Client: The target is an Hsp20/alpha crystallin family protein from Bacillaceae.

Target sequence: MMNDHNEHKKADMSEVEKWMEQFFLDPLTSYMDQLTFRIDLYETHTHIIVEALLPDVDPEDIDIVLEDYNMTIAAKKKNKESCSRKIELPFRVADKRVHAHFANGILEVWIDKYRSGNGKKRYIIISE

Starting binder: SREEKERAARILTRFILDLKAQKRETMSMIDDLEEEIEAGAENAEELKEEVEELREKLAELREYIEKGRKQLGKILAEVKAELAAEAQ

Modelled complex:
């Protein structure tokens, strides 16, 4: 019985909610927000949403990479050095279906809690 | 007084958290509607109009949250300055 539990790490409503609260309260989050860009986290019944505030960034200069438990959002502001945030999720995000939408300086990355991705390192296509 | 500022900060924090809860509920409604559209709902164009209205509500909630966080930041900065002055 234990092997199935250990081999599959799935979203748990209480674990994800606790993780998002700790992310918000962690002083490092505020420090990284100022060094890079602001990240906020939300949860619906079927999705976890990573919101990034990226004013003055074109969507073609945003990269979203999923690998194992990590989501990396990298952005290049015009005439500035690139910046990035690496977010470690409490579940294997490479296993999830993910889509991204960018409008009015706001990036939304919608992680489906239940629908599968391919499990491999991949770049996410951003729609407008 | 510092006690008044600390109370105001607690009230404002609760207000911001309530706004974030409203934002989460709004995102959940959008998620539900977009799933219906993806599933091929016959009234997909009406559902898309509802999503647009909800996204306008999201924009308003973002604005209020930003205003609240800026005001909270001012209050907390004043409290920090008072504590630093007392330590001298």
């Amino acid at each position: 019985m234990m092997n199935d539990h250990n081999e599959h790490k799935k979203a748990d409503m209480s674990e994800v909610e606790k993780w998002m609260e700790q992310f918000f309260l962690d002083p490092l989050t505020s420090y990284m927000d100022q060094l890079t860009f602001r990240i906020d986290l939300y949860e619906t019944h079927t999705h976890i949403i990573v919101e990034a505030l990226l004013p003055d960034v074109d969507p073609e200069d945003i990269d979203i990479v999923l690998e194992d438990y990590n989501m990396t959002i990298a952005a290049k502001k015009k005439n500035k050095e690139s910046c990035s945030r690496k977010i470690e999720l409490p579940f294997r995000v490479a296993d999830k279906r993910v889509h991204a939408h960018f409008a009015n300086g706001i990036l939304e990355v919608w992680i489906d809690k239940y629908r599968s991705g391919n499990g491999k390192k991949r770049y996410i296509i951003i729609s407008e | 007084s510092r006690e008044e500022k600390e109370r105001a900060a607690r009230i404002l924090t609760r207000f911001i958290l309530d706004l974030k809860a409203q934002k989460r509920e709004t995102m959940s409604m959008i998620d539900d509607l977009e799933e219906e559209i993806e599933a091929g709902a016959e009234n997909a164009e009406e559902l898309k109009e509802e999503v647009e209205e909800l996204r306008e509500k999201l924009a308003e909630l973002r604005e209020y949250i930003e205003k609240g966080r800026k005001q909270l930041g001012k209050i907390l900065a004043e409290v920090k300055a008072e504590l630093a002055a007392e330590a001298q």

Consultant: All structures and outcomes here are computed predictions, not measurements, and real binding may differ.

Client: Does the binder mutant with p.Arg55Phe and p.Glu66Ser strengthen or weaken the complex?

Consultant: It is predicted to weaken it, so the starting binder remains the working design. On the binder's second helix, Arg55 forms a salt bridge with target Glu108, and Glu66 forms one with target Arg38. Neither replacement is charged, and the mutant has no reliable placement. Lost charge pairing may contribute, but the two effects cannot be separated.

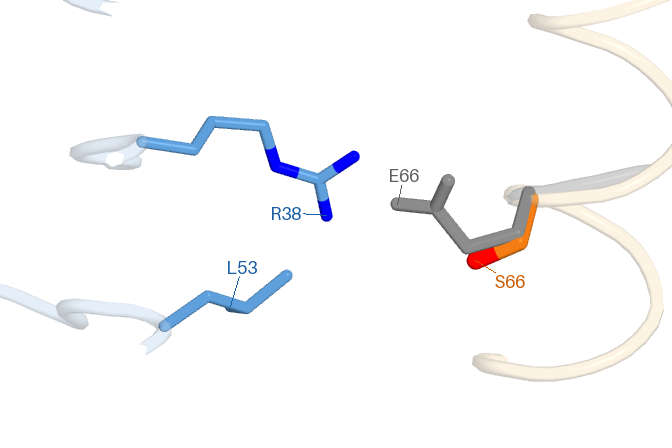
Substitution p.Glu66Ser, overlaid on the earlier pose, with the old side chain gray, the new one orange, and target Arg38 and Leu53 blue. Dashes in these pictures mark polar contacts in a single prediction; the text goes by what most predictions agree on, which may be fewer bonds.

Client: Does the mutant with p.Arg55Lys and p.Arg62Leu bind more tightly?

Consultant: No, predicted binding is weaker. Binder Arg62, on the second helix, lies against target Ile106 and bridges target Glu51 and Glu108. Lysine keeps the charge at binder position 55, but leucine cannot pair with either acid, which may be why no dependable arrangement emerges.

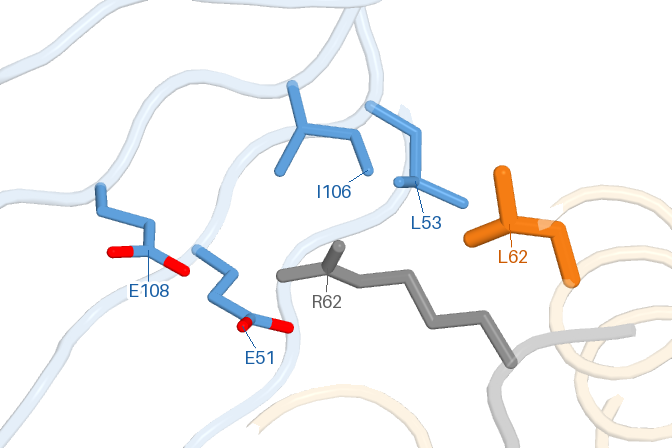
Substitution p.Arg62Leu with target Glu51, Leu53, Ile106 and Glu108.

Client: Is p.Met27Glu better, worse or a tie?

Consultant: Worse, as modelled. Met27, on the binder's first helix, rests against target Tyr42 and Ile49. The mutant's position on the target is uncertain, but burying a carboxylate on this hydrophobic patch would probably cost it water without offering a compensating partner.

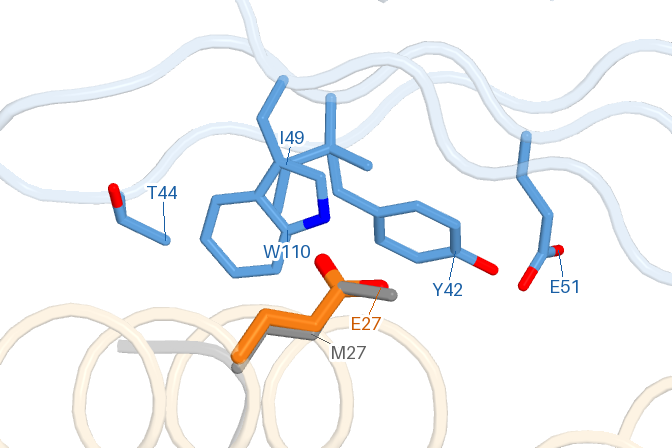
Substitution p.Met27Glu, overlaid on the earlier pose, with target Tyr42, Thr44, Ile49, Glu51 and Trp110.

Client: Is p.Lys23Met with p.Arg55Lys deleterious to binding?

Consultant: Yes, it is expected to be. Binder Lys23 lies along target Tyr42, hydrogen-bonds to it and pairs with target Glu51. Methionine gives up that polar chemistry, while the shorter binder Lys55 may reach target Glu108 less well. With no trustworthy geometry for the mutant, either substitution could be responsible.

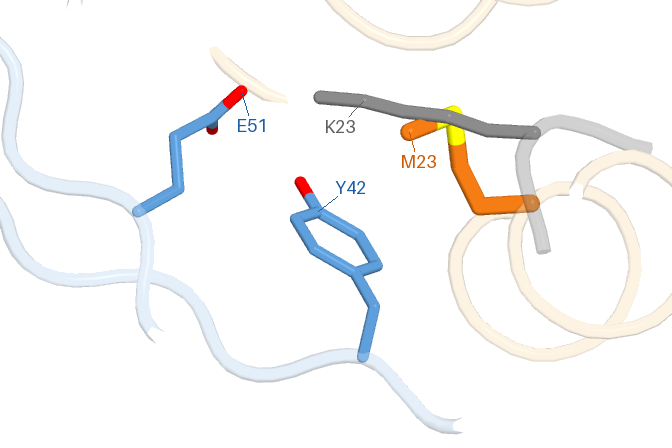
Substitution p.Lys23Met with target Tyr42 and Glu51.

Client: Do p.Arg24Lys and p.Glu66Gln strengthen or weaken the complex?

Consultant: They strengthen it greatly in the prediction, and this becomes the working design. Binder Arg24 only grazes target Tyr42, Glu43 and Thr44, whereas Lys24 settles against the tyrosine. Binder Gln66 gives up the bridge to target Arg38, so that pairing appears dispensable. Elsewhere, binder Asp31 gains a hydrogen bond to the backbone of target Thr46, and binder Arg62 packs against target Glu108. Closer seating may explain the gain, though neither substitution can take sole credit.

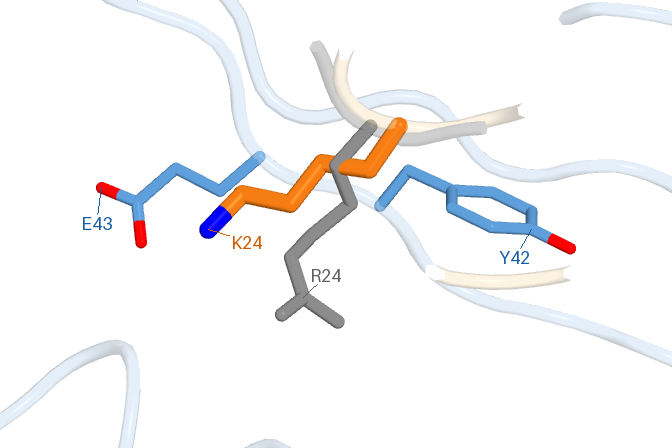
Substitution p.Arg24Lys with target Tyr42 and Glu43.

Client: Does adding p.Thr26Val give tighter binding?

Consultant: Yes, computed binding is tighter, and the substitution is kept. Neither residue at binder position 26 holds a steady contact with the target, so contacts do not explain this. Replacing a hydroxyl with a methyl group might suit the binder's own packing.

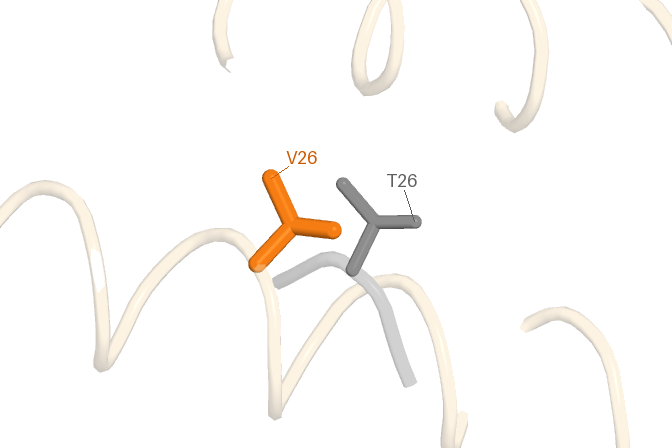
Substitution p.Thr26Val, with no target residue near enough to draw.

Client: How would you tag p.Met27Leu with p.Gly73Glu: better, worse or tie?

Consultant: Better, by prediction, and both carry forward. Binder Leu27 keeps methionine's contacts with target Tyr42 and Ile49 and adds target Trp110, while binder Glu35 gains packing and a hydrogen bond with target Thr46. Binder position 73 has no lasting target contact before or after. Leucine may fill the hydrophobic patch better, and glutamate favors a helix more than glycine does; either could help.

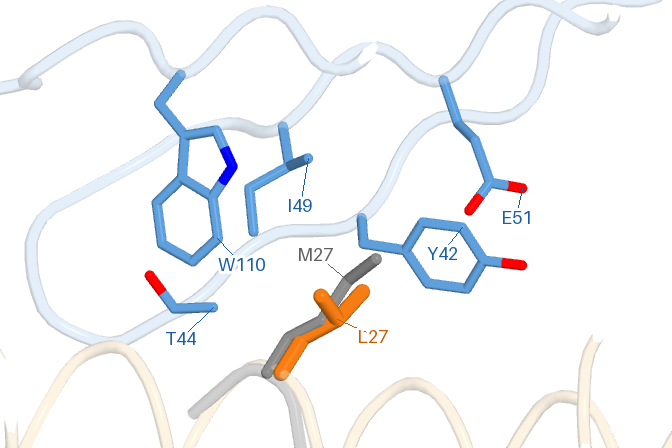
Substitution p.Met27Leu with target Tyr42, Thr44, Ile49, Glu51 and Trp110.

Client: Is p.Arg62Lys deleterious?

Consultant: Yes, modelled binding suffers. Binder Lys62 still touches target Ile106 and pairs with target Glu108, but loses arginine's bridge to target Glu51. Binder Lys24 also leaves target Tyr42, and binder Glu35 loses its hydrogen bond to target Thr46. Charge alone seems insufficient: arginine's broad guanidinium group can span both acids.

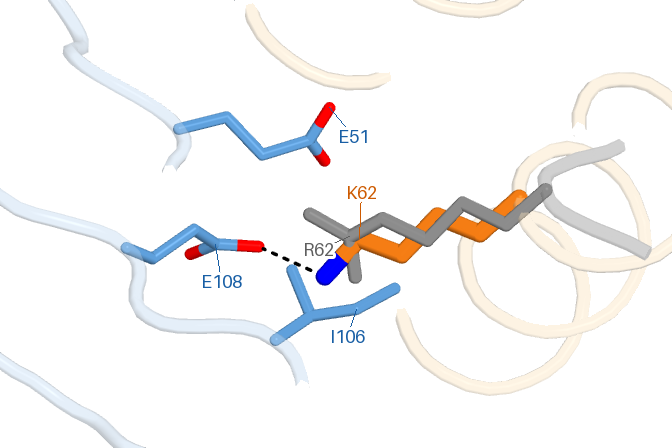
Substitution p.Arg62Lys with target Glu51, Ile106 and Glu108.

Client: Is the complex stronger or weaker with p.Leu27Glu and p.Arg62Lys together?

Consultant: Far weaker, according to the prediction, with no convincing docked arrangement. The binder gives up both the leucine that meets target Tyr42, Ile49 and Trp110 and the arginine that spans the target's acids. Since p.Arg62Lys alone costs less, the charge at position 27 probably adds to the damage.

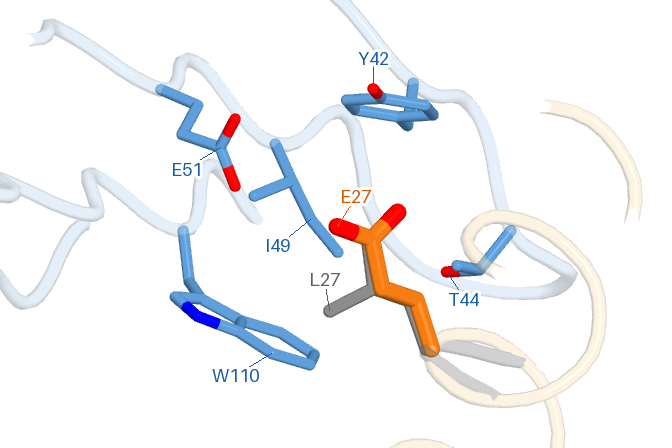
Substitution p.Leu27Glu, overlaid on the earlier pose, with target Tyr42, Thr44, Ile49, Glu51 and Trp110.

Client: Does the mutant with p.Glu73Ile and p.Leu83Ala bind more tightly than the working design?

Consultant: No, weaker binding is expected. Neither original residue on the binder's second helix steadily touches the target; Ile73 merely brushes target Arg38, and Ala83 stays out of contact. Binder Lys24 and Glu35 lose their packing against target Tyr42 and Thr46, respectively. The effect may be indirect, as contacts at the substituted sites explain little.

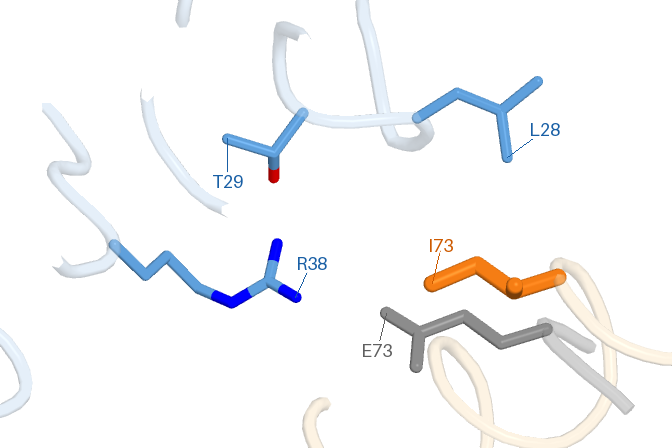
Substitution p.Glu73Ile with target Leu28, Thr29 and Arg38.

Client: Better, worse or tie for p.Leu58Lys with p.Val79Phe?

Consultant: Worse, as computed. Binder Lys58 forms a salt bridge with target Glu108, which leucine hardly reaches, while binder position 79 stays off the interface. The binder shifts, and its Glu73 pairs with target Arg38. However, binder Lys24 leaves target Tyr42, and target Thr46 loses its backbone bond to binder Asp31 and its packing with binder Glu35. New salt bridges apparently need not make up for disturbed seating.

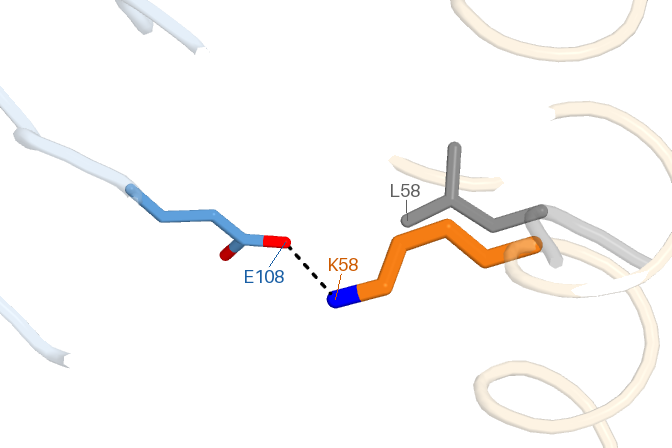
Substitution p.Leu58Lys with target Glu108.

Client: Are p.Lys20Met and p.Lys23Val deleterious together?

Consultant: No, they are predicted to be neutral, and the working design stays. Binder Lys20 pairs with target Asp40 but sits near the like-charged target Arg38; methionine only skims target Asp40 and Tyr42. Binder Val23 keeps the packing against target Tyr42 without lysine's hydrogen bond or bridge to target Glu51, and binder Gln66 gains contact with target Leu53. Reduced repulsion and new packing may offset the lost polar contacts.

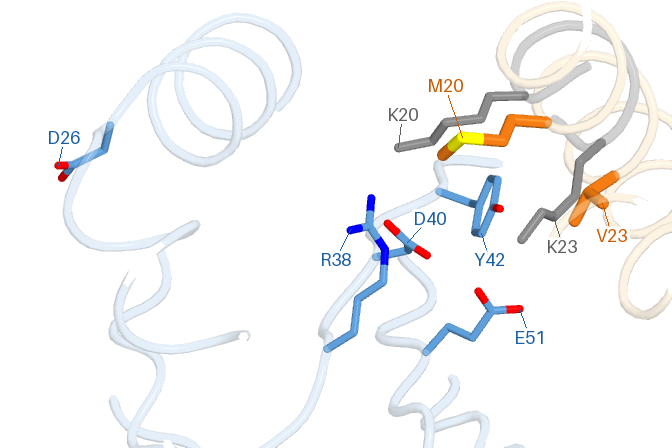
Substitutions p.Lys23Val and p.Lys20Met with target Asp26, Arg38, Asp40, Tyr42 and Glu51.

Client: Do p.Leu27Glu and p.Leu76Tyr strengthen or weaken the complex?

Consultant: They weaken the modelled complex severely, leaving its geometry unresolved. Binder Leu76 has no stable target contact, though tyrosine there could disturb the fold. The likelier cause is replacing binder Leu27 beside target Tyr42, Ile49 and Trp110, since glutamate at this position also fares poorly on its own.

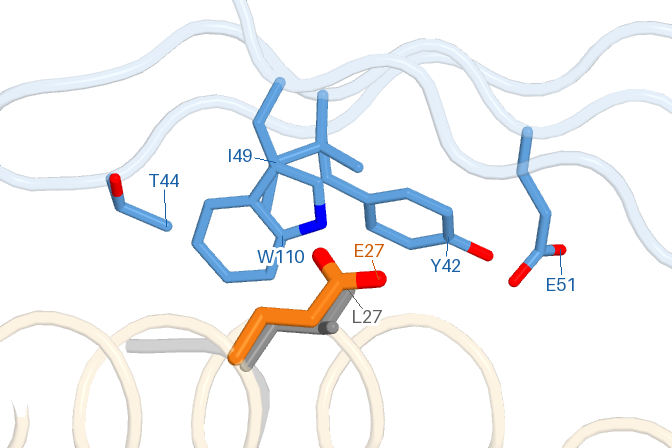
Substitution p.Leu27Glu, overlaid on the earlier pose, with target Tyr42, Thr44, Ile49, Glu51 and Trp110.

Client: Is binding tighter with p.Asp31Ala and p.Arg62Lys?

Consultant: No, it is predicted to be much weaker. Binder Asp31 hydrogen-bonds to target Thr44, Thr46 and His47, whereas alanine retains only packing against target Trp110. Binder Lys62 again misses target Glu51, and binder Lys23 and Glu35 lose their hydrogen bonds to target Tyr42 and Thr46. The drop exceeds that of p.Arg62Lys alone, suggesting that aspartate anchors the binder at this target loop.

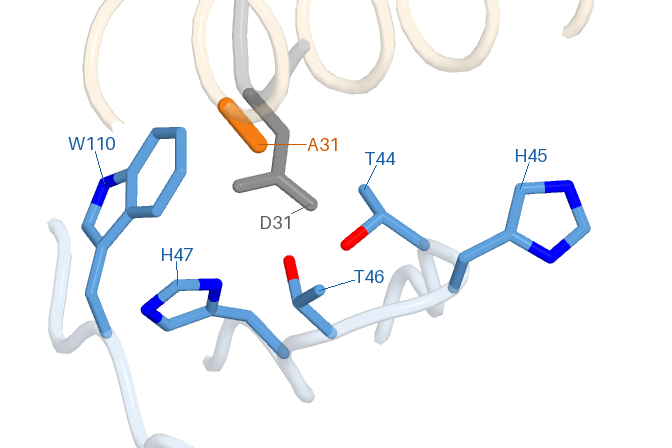
Substitution p.Asp31Ala with target Thr44, His45, Thr46, His47 and Trp110.

Client: Which tag fits p.Leu27Met with p.Glu38Asn: better, worse or tie?

Consultant: Worse, by a large computed margin. Binder Met27 keeps target Tyr42 and Ile49 but loses Trp110. Binder Glu38 bridges target Arg97 and Arg115, and neutral asparagine holds neither. The binder shifts: its Ile16 meets target Phe24, its Lys24 trades target Tyr42 for Glu43, and hydrogen bonds to target Thr46 are lost. Both substitutions plausibly contribute.

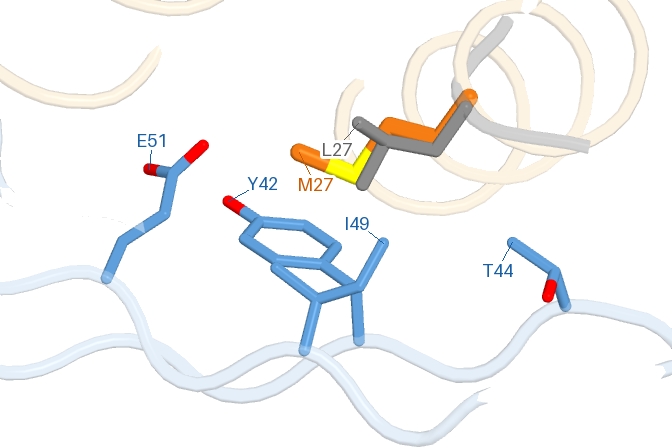
Substitution p.Leu27Met, with the old binder overlaid on the new pose, beside target Tyr42, Thr44, Ile49 and Glu51.

Client: Is p.Glu6Phe with p.Lys24Ile deleterious?

Consultant: Yes, strongly so in the prediction. Binder Ile24 rests against target Tyr42 as lysine does, and neither residue at binder position 6 engages the target. Binder Glu35 loses its packing and hydrogen bond with target Thr46, but the contacts do not readily explain so large a drop.

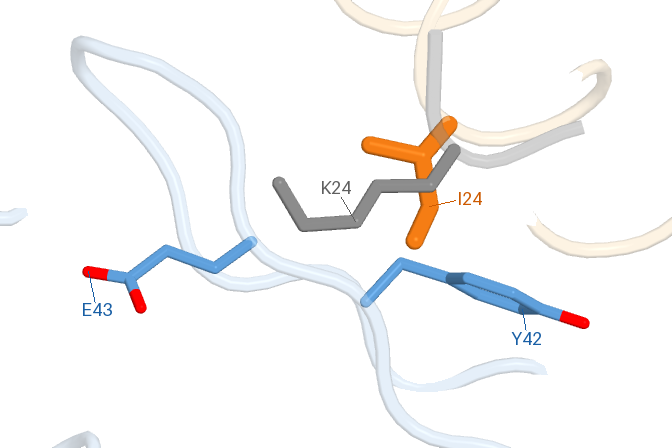
Substitution p.Lys24Ile with target Tyr42 and Glu43.

Client: Do p.Lys23Thr and p.Arg62Leu make the complex stronger or weaker?

Consultant: Much weaker, as modelled. Binder Thr23 still touches target Tyr42, and binder Leu62 touches target Glu51 and Ile106, but both positions lose their salt bridges. The binder shifts, gaining contacts with target His101, Leu53 and Arg38 while losing some with target Tyr42 and Thr46. Since position 23 can tolerate losing its charge, the missing arginine is the likelier cause.

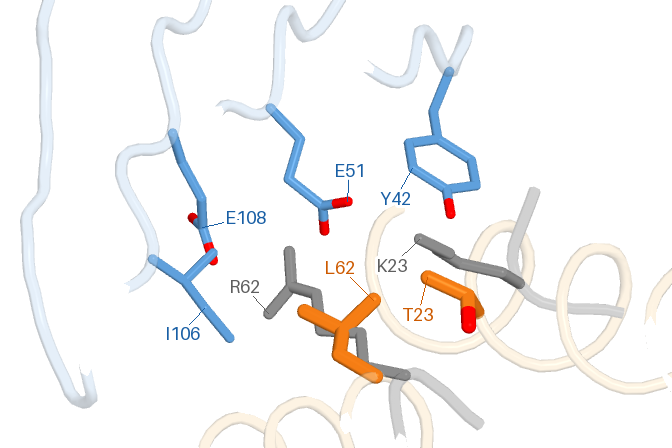
Substitutions p.Arg62Leu and p.Lys23Thr with target Tyr42, Glu51, Ile106 and Glu108.

Client: Does the mutant with p.Leu17Arg and p.Lys23Val bind more tightly?

Consultant: Yes, tighter binding is predicted, and it becomes the working design. Binder Val23 stays against target Tyr42 while giving up lysine's hydrogen bond to it and the bridge to target Glu51. Binder position 17 has no persistent target contact either way, and binder Glu35 loses packing with target Thr46. These contacts do not explain the gain, and neither substitution appears alone.

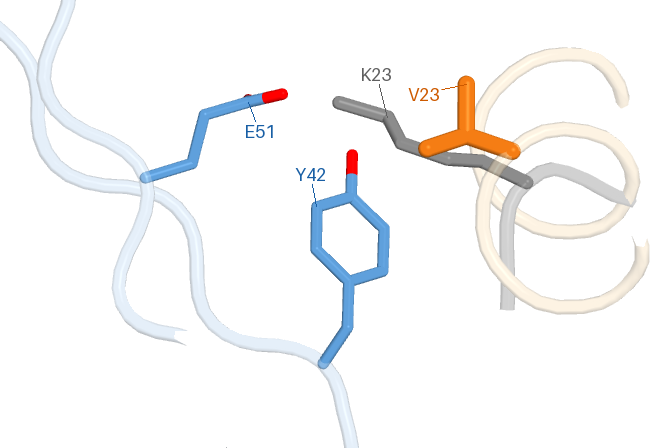
Substitution p.Lys23Val with target Tyr42 and Glu51.

Client: Which design is best overall?

Consultant: This working design, predicted to bind far better than the start. It carries p.Leu17Arg, p.Lys23Val, p.Arg24Lys, p.Thr26Val, p.Met27Leu, p.Glu66Gln and p.Gly73Glu.

Final sequence: SREEKERAARILTRFIRDLKAQVKEVLSMIDDLEEEIEAGAENAEELKEEVEELREKLAELREYIQKGRKQLEKILAEVKAELAAEAQ

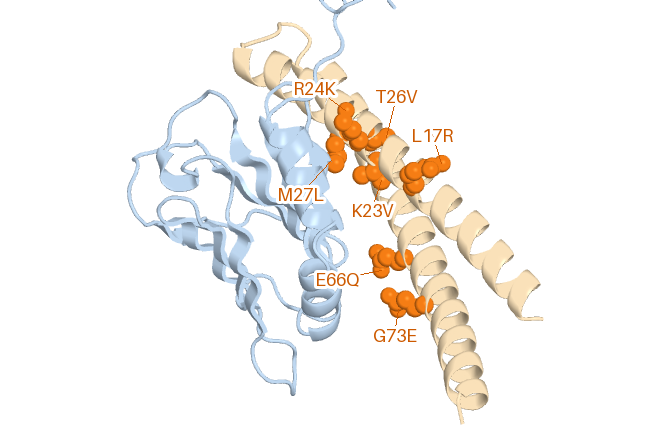
The final complex, with the target pale blue, the binder pale orange, and side chains that differ from the start as orange spheres.

Client: What does this target want from a binder?

Consultant: The predictions favor a first helix that lays nonpolar side chains across the target's strands: binder Leu27 against target Tyr42, Ile49 and Trp110, flanked by binder Val23 and Ile30. Further along, they favor acids, with binder Asp31 hydrogen-bonding to target Thr44, Thr46 and His47, and binder Glu38 pairing with target Arg97 and Arg115. On the second helix, they favor binder Arg62 spanning target Glu51 and Glu108, with binder Arg55 also meeting Glu108. Binder Val26 helps without a steady target contact, and Lys24 with Gln66 helps as a pair.

They disfavor glutamate at binder position 27 and lysine or leucine at 62. Removing binder Asp31 or Glu38 also looks costly, though that evidence comes from paired substitutions. Overall, keeping the binder seated against target Tyr42 and the Thr46 loop appears to matter more than adding salt bridges.